Substitutions in a minibinder against a response regulatory domain-containing protein

The target is a response regulatory domain-containing protein from Hyphomicrobiales.

Target sequence: MESVTILLAEDETLLLLDFEDALKEAGFMVLAVTSGKKAVEHLKAAESSIAGIVTDIRFAESPSGWDVTRIAREIDPEMPVVYISGDSAPDWASQGVPKSIMIEKPFVMSQMIVAISQLLNDRRAGAAALE

Starting binder sequence: PPVEAFFERRPDGTYLVIRDAGDEVRLKVPPFYLEQIELATGRPDGIDPNRARRLKRRYRRRQRAAQ

The predicted pose of the binder on its target:
């Protein structure tokens, strides 16, 4: 069985654990990190197999979630990206990567699952159309 | 002994304290965590004993992996 790996970046431990559980229950493999720095390290790993990103925007230290996803799109221009935000929705239009989804906290866990699943599906459909 | 889970106020914020099997963890509570739990579970507040035990186990596992 092939599993899809999601990079999950959230610096608040209680939220990280809850989000990780929801993604795993939906059938994803999860690389869960608590900082933007760790997220970038996984993205740049030579054998990275990250298929999508779910990330908070603000971390205590750089890089921010904005920075993480920009780096991800330099590596994979079509990387699926879902942002989860407590209060950064006004900045999403200018700083979010194209074709991303933003979800504001608090939210129903199925919103996160649907969002990342939709983007993964859109990527597969786009790839099939270009063949 | 039964799992204990309760909130503890400190100068730098509120923590969820979980005690189980002679061990204790404290996890910082984010500003909207109770609202997040209510949306996820349909309960207005609180953490049941089984969820508390799972949270503590997951937290300890992550601590060991990070070290």
């Amino acid at each position: 069985m092939e599993s899809v790996t999601i990079l999950l970046a959230e610096d608040e431990t209680l939220l990280l654990l809850d989000f990780e559980d929801a993604l795993k229950e939906a059938g994803f493999m999860v690389l869960a990190v608590t900082s933007g720095k760790k997220a970038v390290e996984h993205l740049k790993a030579a054998e990275s197999s990250i298929a999508g990103i779910v990330t908070d925007i603000r971390f205590a230290e750089s890089p921010s979630g904005w920075d993480v996803t920009r780096i991800a799109r330099e590596i994979d221009p079509e990387m699926p990206v879902v942002y989860i935000s407590g209060d950064s929705a006004p900045d999403w239009a200018s700083q979010g990567v194209p074709k991303s989804i933003m979800i504001e906290k608090p939210f129903v866990m199925s919103q996160m699952i649907v969002a990342i699943s939709q983007l993964l599906n859109d990527r597969r459909a786009g790839a099939a159309a270009l063949e | 002994p039964p799992v204990e889970a309760f909130f503890e106020r400190r100068p730098d914020g509120t923590y969820l304290v979980i005690r189980d099997a002679g061990d204790e963890v404290r996890l910082k509570v984010p500003p909207f965590y109770l609202e997040q739990i209510e949306l996820a579970t349909g309960r207005p507040d609180g953490i049941d004993p089984n969820r508390a035990r799972r949270l503590k186990r997951r937290y300890r596992r992550r601590q060991r992996a990070a070290q």

All structures and binding outcomes here are computer predictions, not measurements.

1. Y59->G, in the binder's second helix, ranks lower than the starting design. Neither sequence has a reliably modelled position on the target, so no contact explains the difference. Glycine removes an aromatic side chain and generally favors helices poorly. The starting design remains the running best.

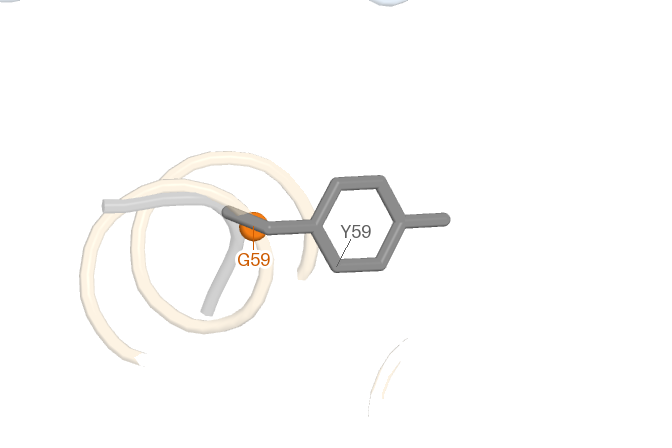
Y59->G, with the old binder overlaid on the new pose and no target residue near enough to draw; close-ups show old side chains in gray, new ones in orange and target residues in blue. Dashes in these pictures mark polar contacts in a single prediction; the discussion ignores those that don't recur across predictions.

2. R51->L, in the same helix, also ranks worse than the starting design and is set aside. A positive charge gives way to a hydrophobic side chain, but the binder's placement is uncertain both before and after, leaving the cause open.

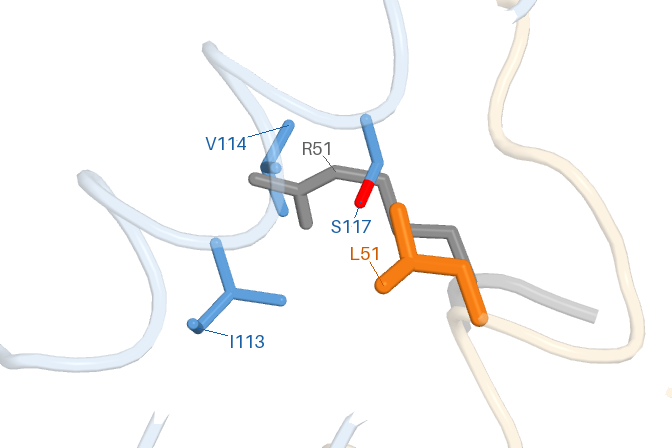
R51->L, with the old binder overlaid on the new pose, beside target I113, V114 and S117.

3. With Q36->M, in the first helix, predicted affinity increases greatly. The binder now adopts a well-defined pose, with M36 resting against target F19, P106 and F107. Methionine is flexible like glutamine but lacks its polar amide, which plausibly lets it settle on this hydrophobic patch without burying unpaired hydrogen-bonding groups. This variant becomes the running best.

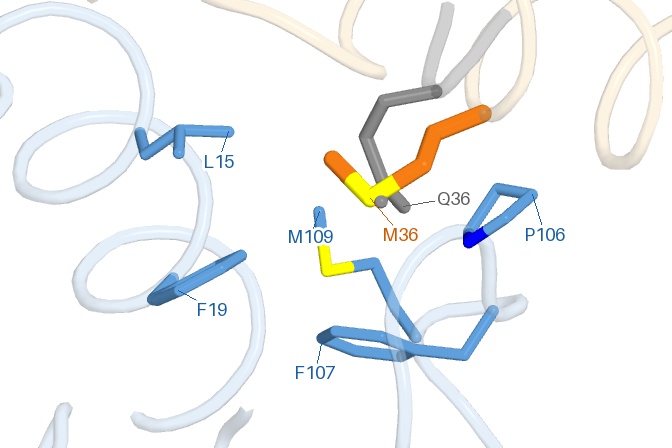
Q36->M with target L15, F19, P106, F107 and M109.

4. P30->Y makes a far poorer predicted binder than the running best. P30 lies in a loop and nestles against target E12, L14 and L15; with tyrosine, the complex has no dependable arrangement. The larger ring may not fit, or the loop may need proline's backbone restraint. P30 stays.

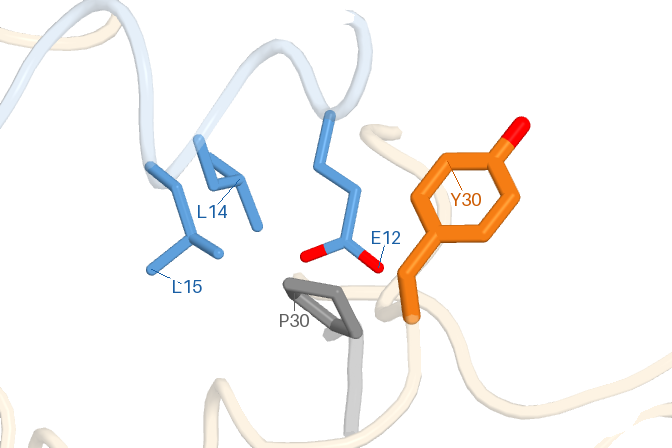
P30->Y with target E12, L14 and L15.

5. M36->P is predicted to weaken binding sharply, and methionine is retained. The pose that held M36 against target F19, P106 and F107 is no longer predicted with confidence. Proline probably cannot reach across that patch, and its missing backbone NH may also disturb the first helix.

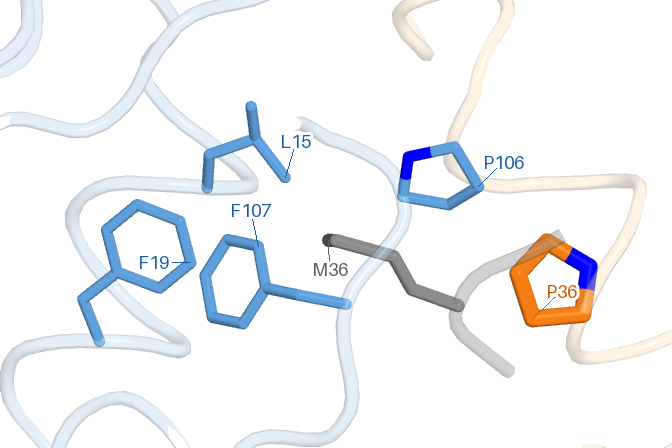
M36->P with target L15, F19, P106 and F107.

6. A52->I, in the second helix, ranks below the running best and is dropped. Neither side chain touches the target consistently, but nearby binder L55 trades its contact with target D18 for one with L14. The bulkier, branched isoleucine may act indirectly by shifting how the helix sits.

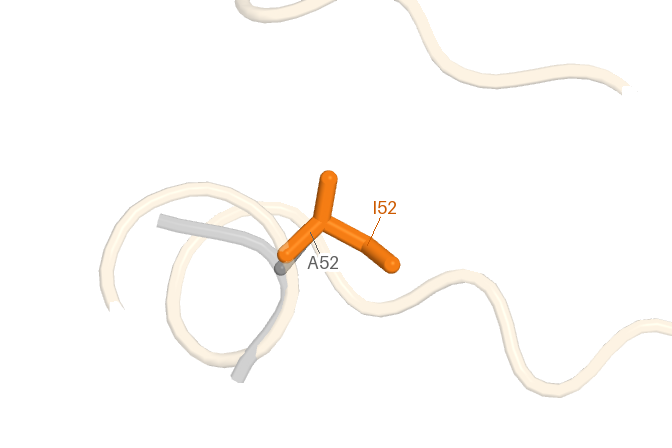
A52->I, with no target residue near enough to draw.

7. Predicted affinity decreases with Y59->L, so tyrosine is kept. Y59 lies against target T13 and L17, whereas leucine reaches only L17. Elsewhere, binder R54 loses its salt bridge to target D21, and L55 moves from D18 to L14. Binder M36 gains contact with target M109, and R58 leaves the like-charged K24, but these apparent benefits do not compensate. The longer aromatic side chain may help position the whole helix.

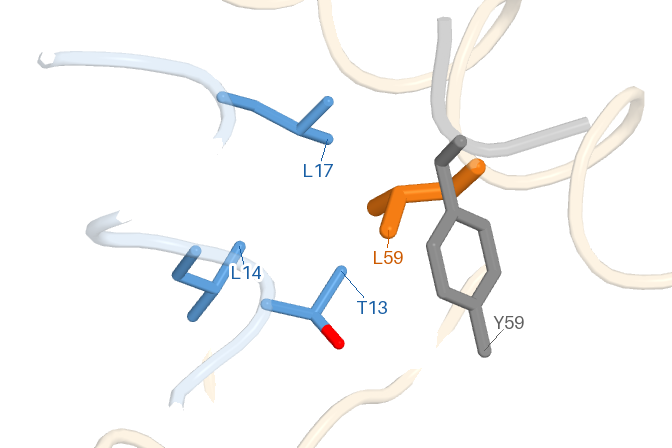
Y59->L with target T13, L14 and L17.

8. L16->V, in the binder's second strand, ranks far lower and is discarded. L16 makes a hydrophobic contact with target L14, and the valine variant cannot be placed with confidence. Valine is shorter and branches next to the backbone, so it may be unable to reproduce leucine's fit.

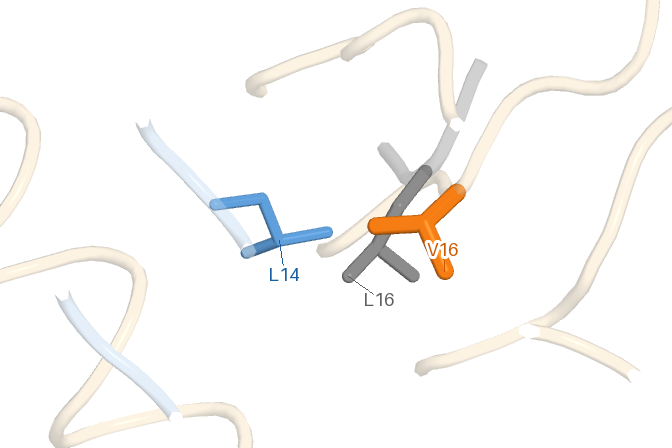
L16->V with target L14.

9. I18->V, in the same strand, is predicted to strengthen binding and gives the new running best. Neither residue has a lasting contact with the target, yet binder L27, in the third strand, now meets target L17. Removing a methyl group may let the strands settle differently, so the benefit appears to be indirect.

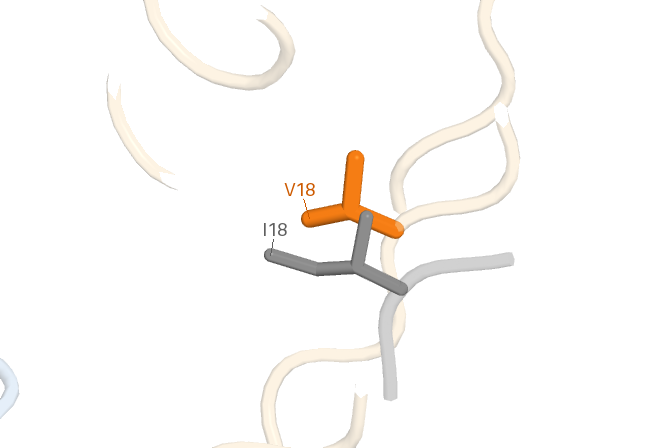
I18->V, with no target residue near enough to draw.

10. R51->L, now made alongside M36 and V18, ranks higher than the running best and is carried forward. R51 forms a salt bridge with target D18; leucine gives this up and lies against D21, while binder R58 also gains packing against D21. The closer fit seems to outweigh the lost ion pair. The same substitution ranked lower in variant 2, where there was no settled pose, so its value depends on the rest of the binder.

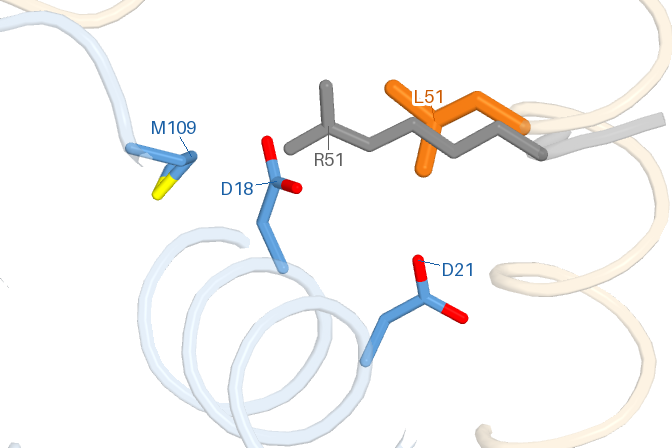
R51->L with target D18, D21 and M109.

11. L51->N yields a much poorer predicted binder, and leucine stays. Asparagine loses the contact with target D21 and finds no steady replacement. Binder Y33 also loses its packing on target L15, and L55 on D18, although R58 gains a salt bridge to E20. Even beside acidic residues, a short polar side chain apparently cannot replace leucine's nonpolar bulk.

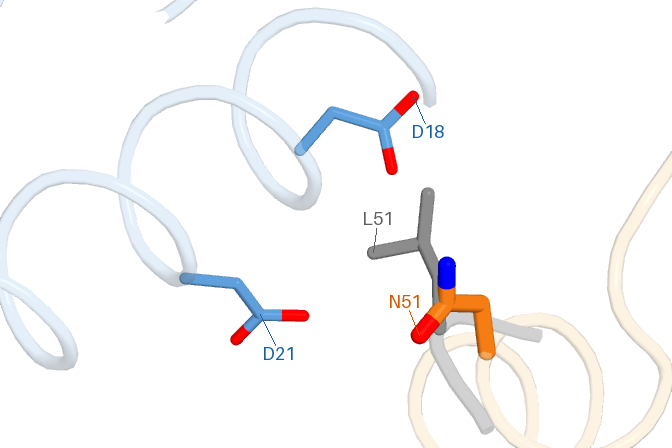
L51->N with target D18 and D21.

12. L39->R, in the first helix, ranks far worse and is not adopted. L39 covers target P106, F107 and V108, and with arginine the pose becomes uncertain. These nonpolar side chains offer no partner for a charge, which would probably be costly to bury among them.

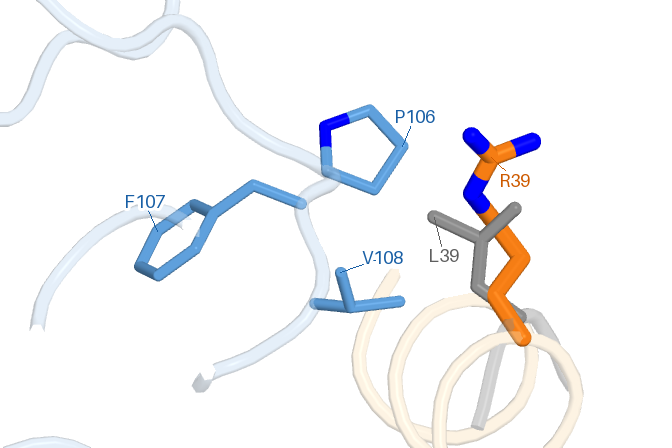
L39->R, overlaid on the earlier design's pose, with target P106, F107 and V108.

13. With R54->Q, in the second helix, predicted affinity falls steeply. R54 both leans on target D21 and forms a salt bridge with it, while the glutamine variant has no reliable pose. Glutamine can donate hydrogen bonds, but it lacks the charge and reach that probably secure this pairing. R54 is retained.

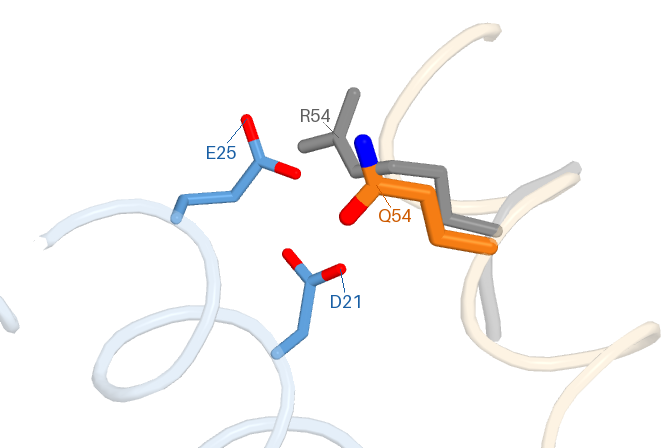
R54->Q, overlaid on the earlier design's pose, with target D21 and E25.

14. R54->N likewise ranks far below the running best, which is unchanged. Asparagine is neutral and shorter still, and the arrangement that paired R54 with target D21 is again in doubt. Together, the amide variants suggest that polarity alone is insufficient, though they do not separate charge from length.

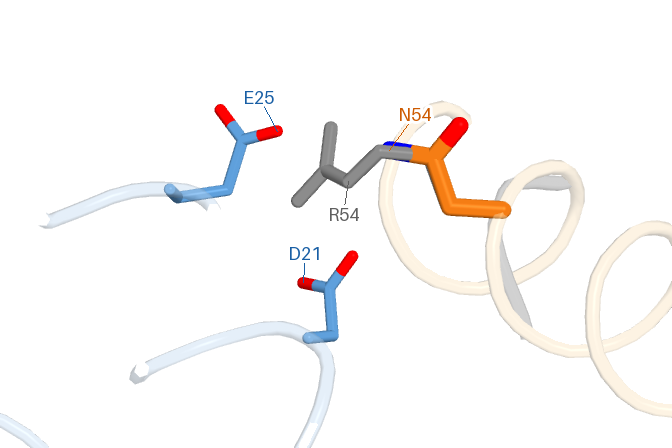
R54->N, overlaid on the earlier design's pose, with target D21 and E25.

15. Y33->V, in the first helix, is predicted to weaken binding greatly and is set aside. Y33 spans target L14, L15 and D18 and hydrogen-bonds to D18; the valine variant has no clear placement. Valine keeps hydrophobic character but supplies neither the broad ring nor the hydroxyl, and either loss could matter.

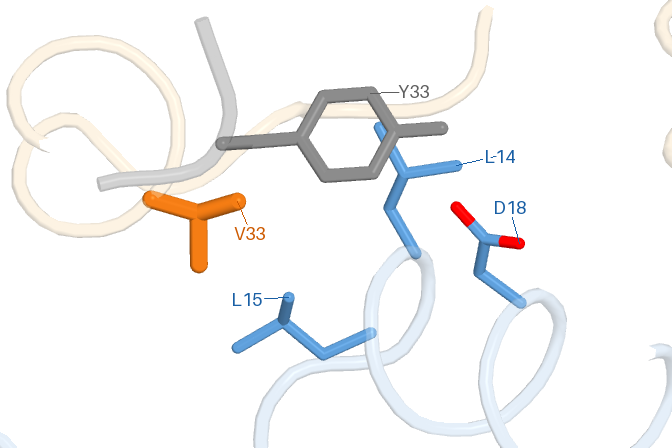
Y33->V, overlaid on the earlier design's pose, with target L14, L15 and D18.

16. Y33->E also ranks much lower, leaving tyrosine in place. Once more, the modelled pose becomes unreliable. Glutamate would bring a negative charge near target D18 and cover L14 and L15 poorly. Both replacements are consistent with a site that needs nonpolar surface and a hydrogen-bond donor together.

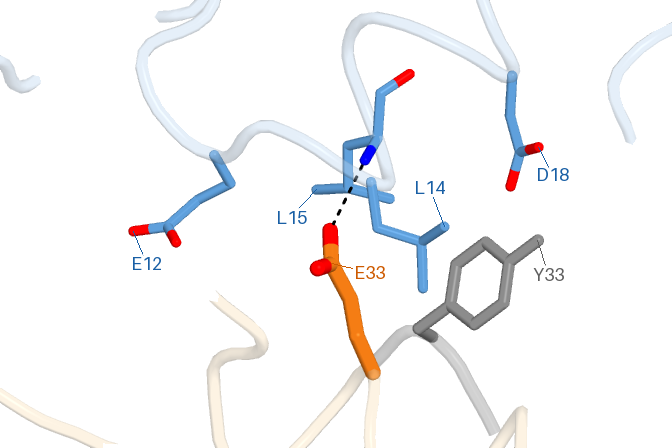
Y33->E with target E12, L14, L15 and D18.

17. Predicted affinity decreases sharply with R58->P, and the substitution is dropped. R58 rests against target D21 and K24, forming a salt bridge with the former despite the like charge of the latter. With proline, no convincing pose emerges. It removes the salt bridge and probably distorts the second helix, so the loss cannot be assigned to charge alone.

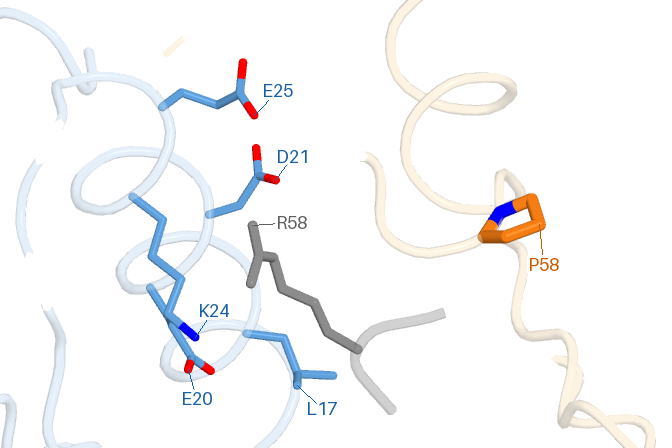
R58->P, overlaid on the earlier design's pose, with target L17, E20, D21, K24 and E25.

18. L16->I makes a far poorer predicted binder, so L16 stays. The pose in which leucine touches target L14 gives way to an uncertain one. Isoleucine matches leucine in size but, like valine, branches next to the backbone, suggesting that shape matters here beyond hydrophobicity.

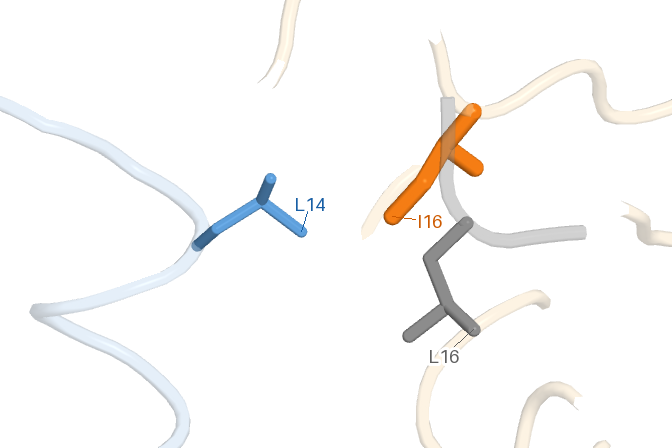
L16->I with target L14.

19. L51->V ranks far worse than the running best and is not kept. Where leucine sits firmly against target D21, valine only grazes D18 and D21. Considered with the arginine and asparagine versions, this suggests that the position favors a nonpolar side chain long enough to reach the target.

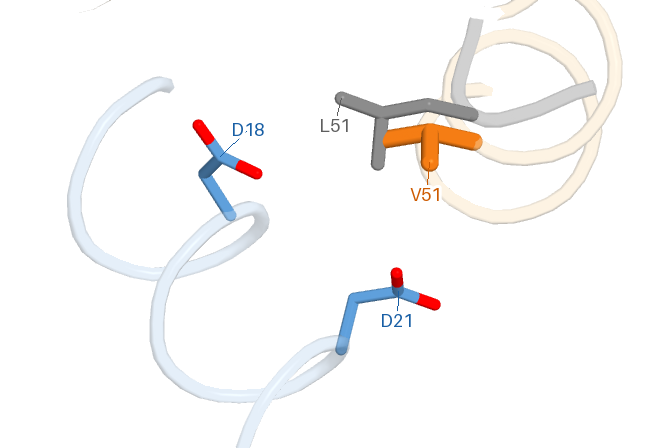
L51->V with target D18 and D21.

The best design overall is variant 10, which combines Q36->M, I18->V and R51->L. It ranks far higher than the starting design, and its interface is predicted with confidence.

Final binder sequence: PPVEAFFERRPDGTYLVVRDAGDEVRLKVPPFYLEMIELATGRPDGIDPNLARRLKRRYRRRQRAAQ

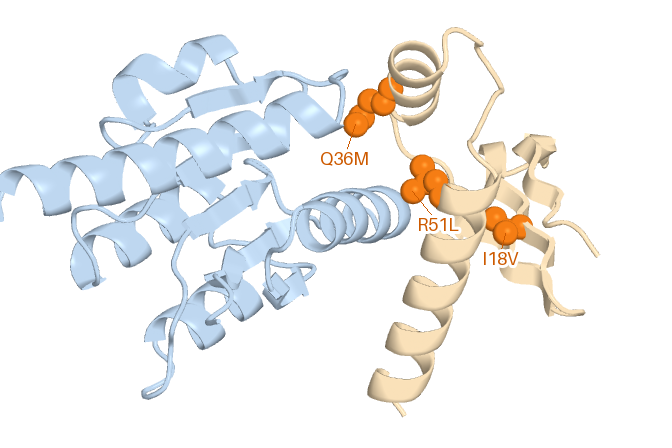
The whole final complex, with the target in pale blue, the binder in pale orange and the side chains that differ from the start as orange spheres.

The predictions favor a binder that covers the target's hydrophobic patch at L15, F19, P106, F107 and V108 with nonpolar side chains, here methionine at binder position 36 and leucine at 39. Around target L14 and L15, they favor specific shapes: leucine at 16, proline at 30 and tyrosine at 33, which also hydrogen-bonds to target D18. Binder L27, L55 and Y59 extend the packing to target L17. Behind the interface, valine is preferred to isoleucine at 18, and alanine to isoleucine at 52.

At target D21, the predictions favor long, positively charged side chains at binder positions 54 and 58, accompanied by leucine at 51 rather than a further arginine. They disfavor proline at the tested helix positions, charged replacements at 33 and 39, neutral amides at 51 and 54, and side chains at 16, 33, 51 or 59 that remain hydrophobic but change the reach or branching.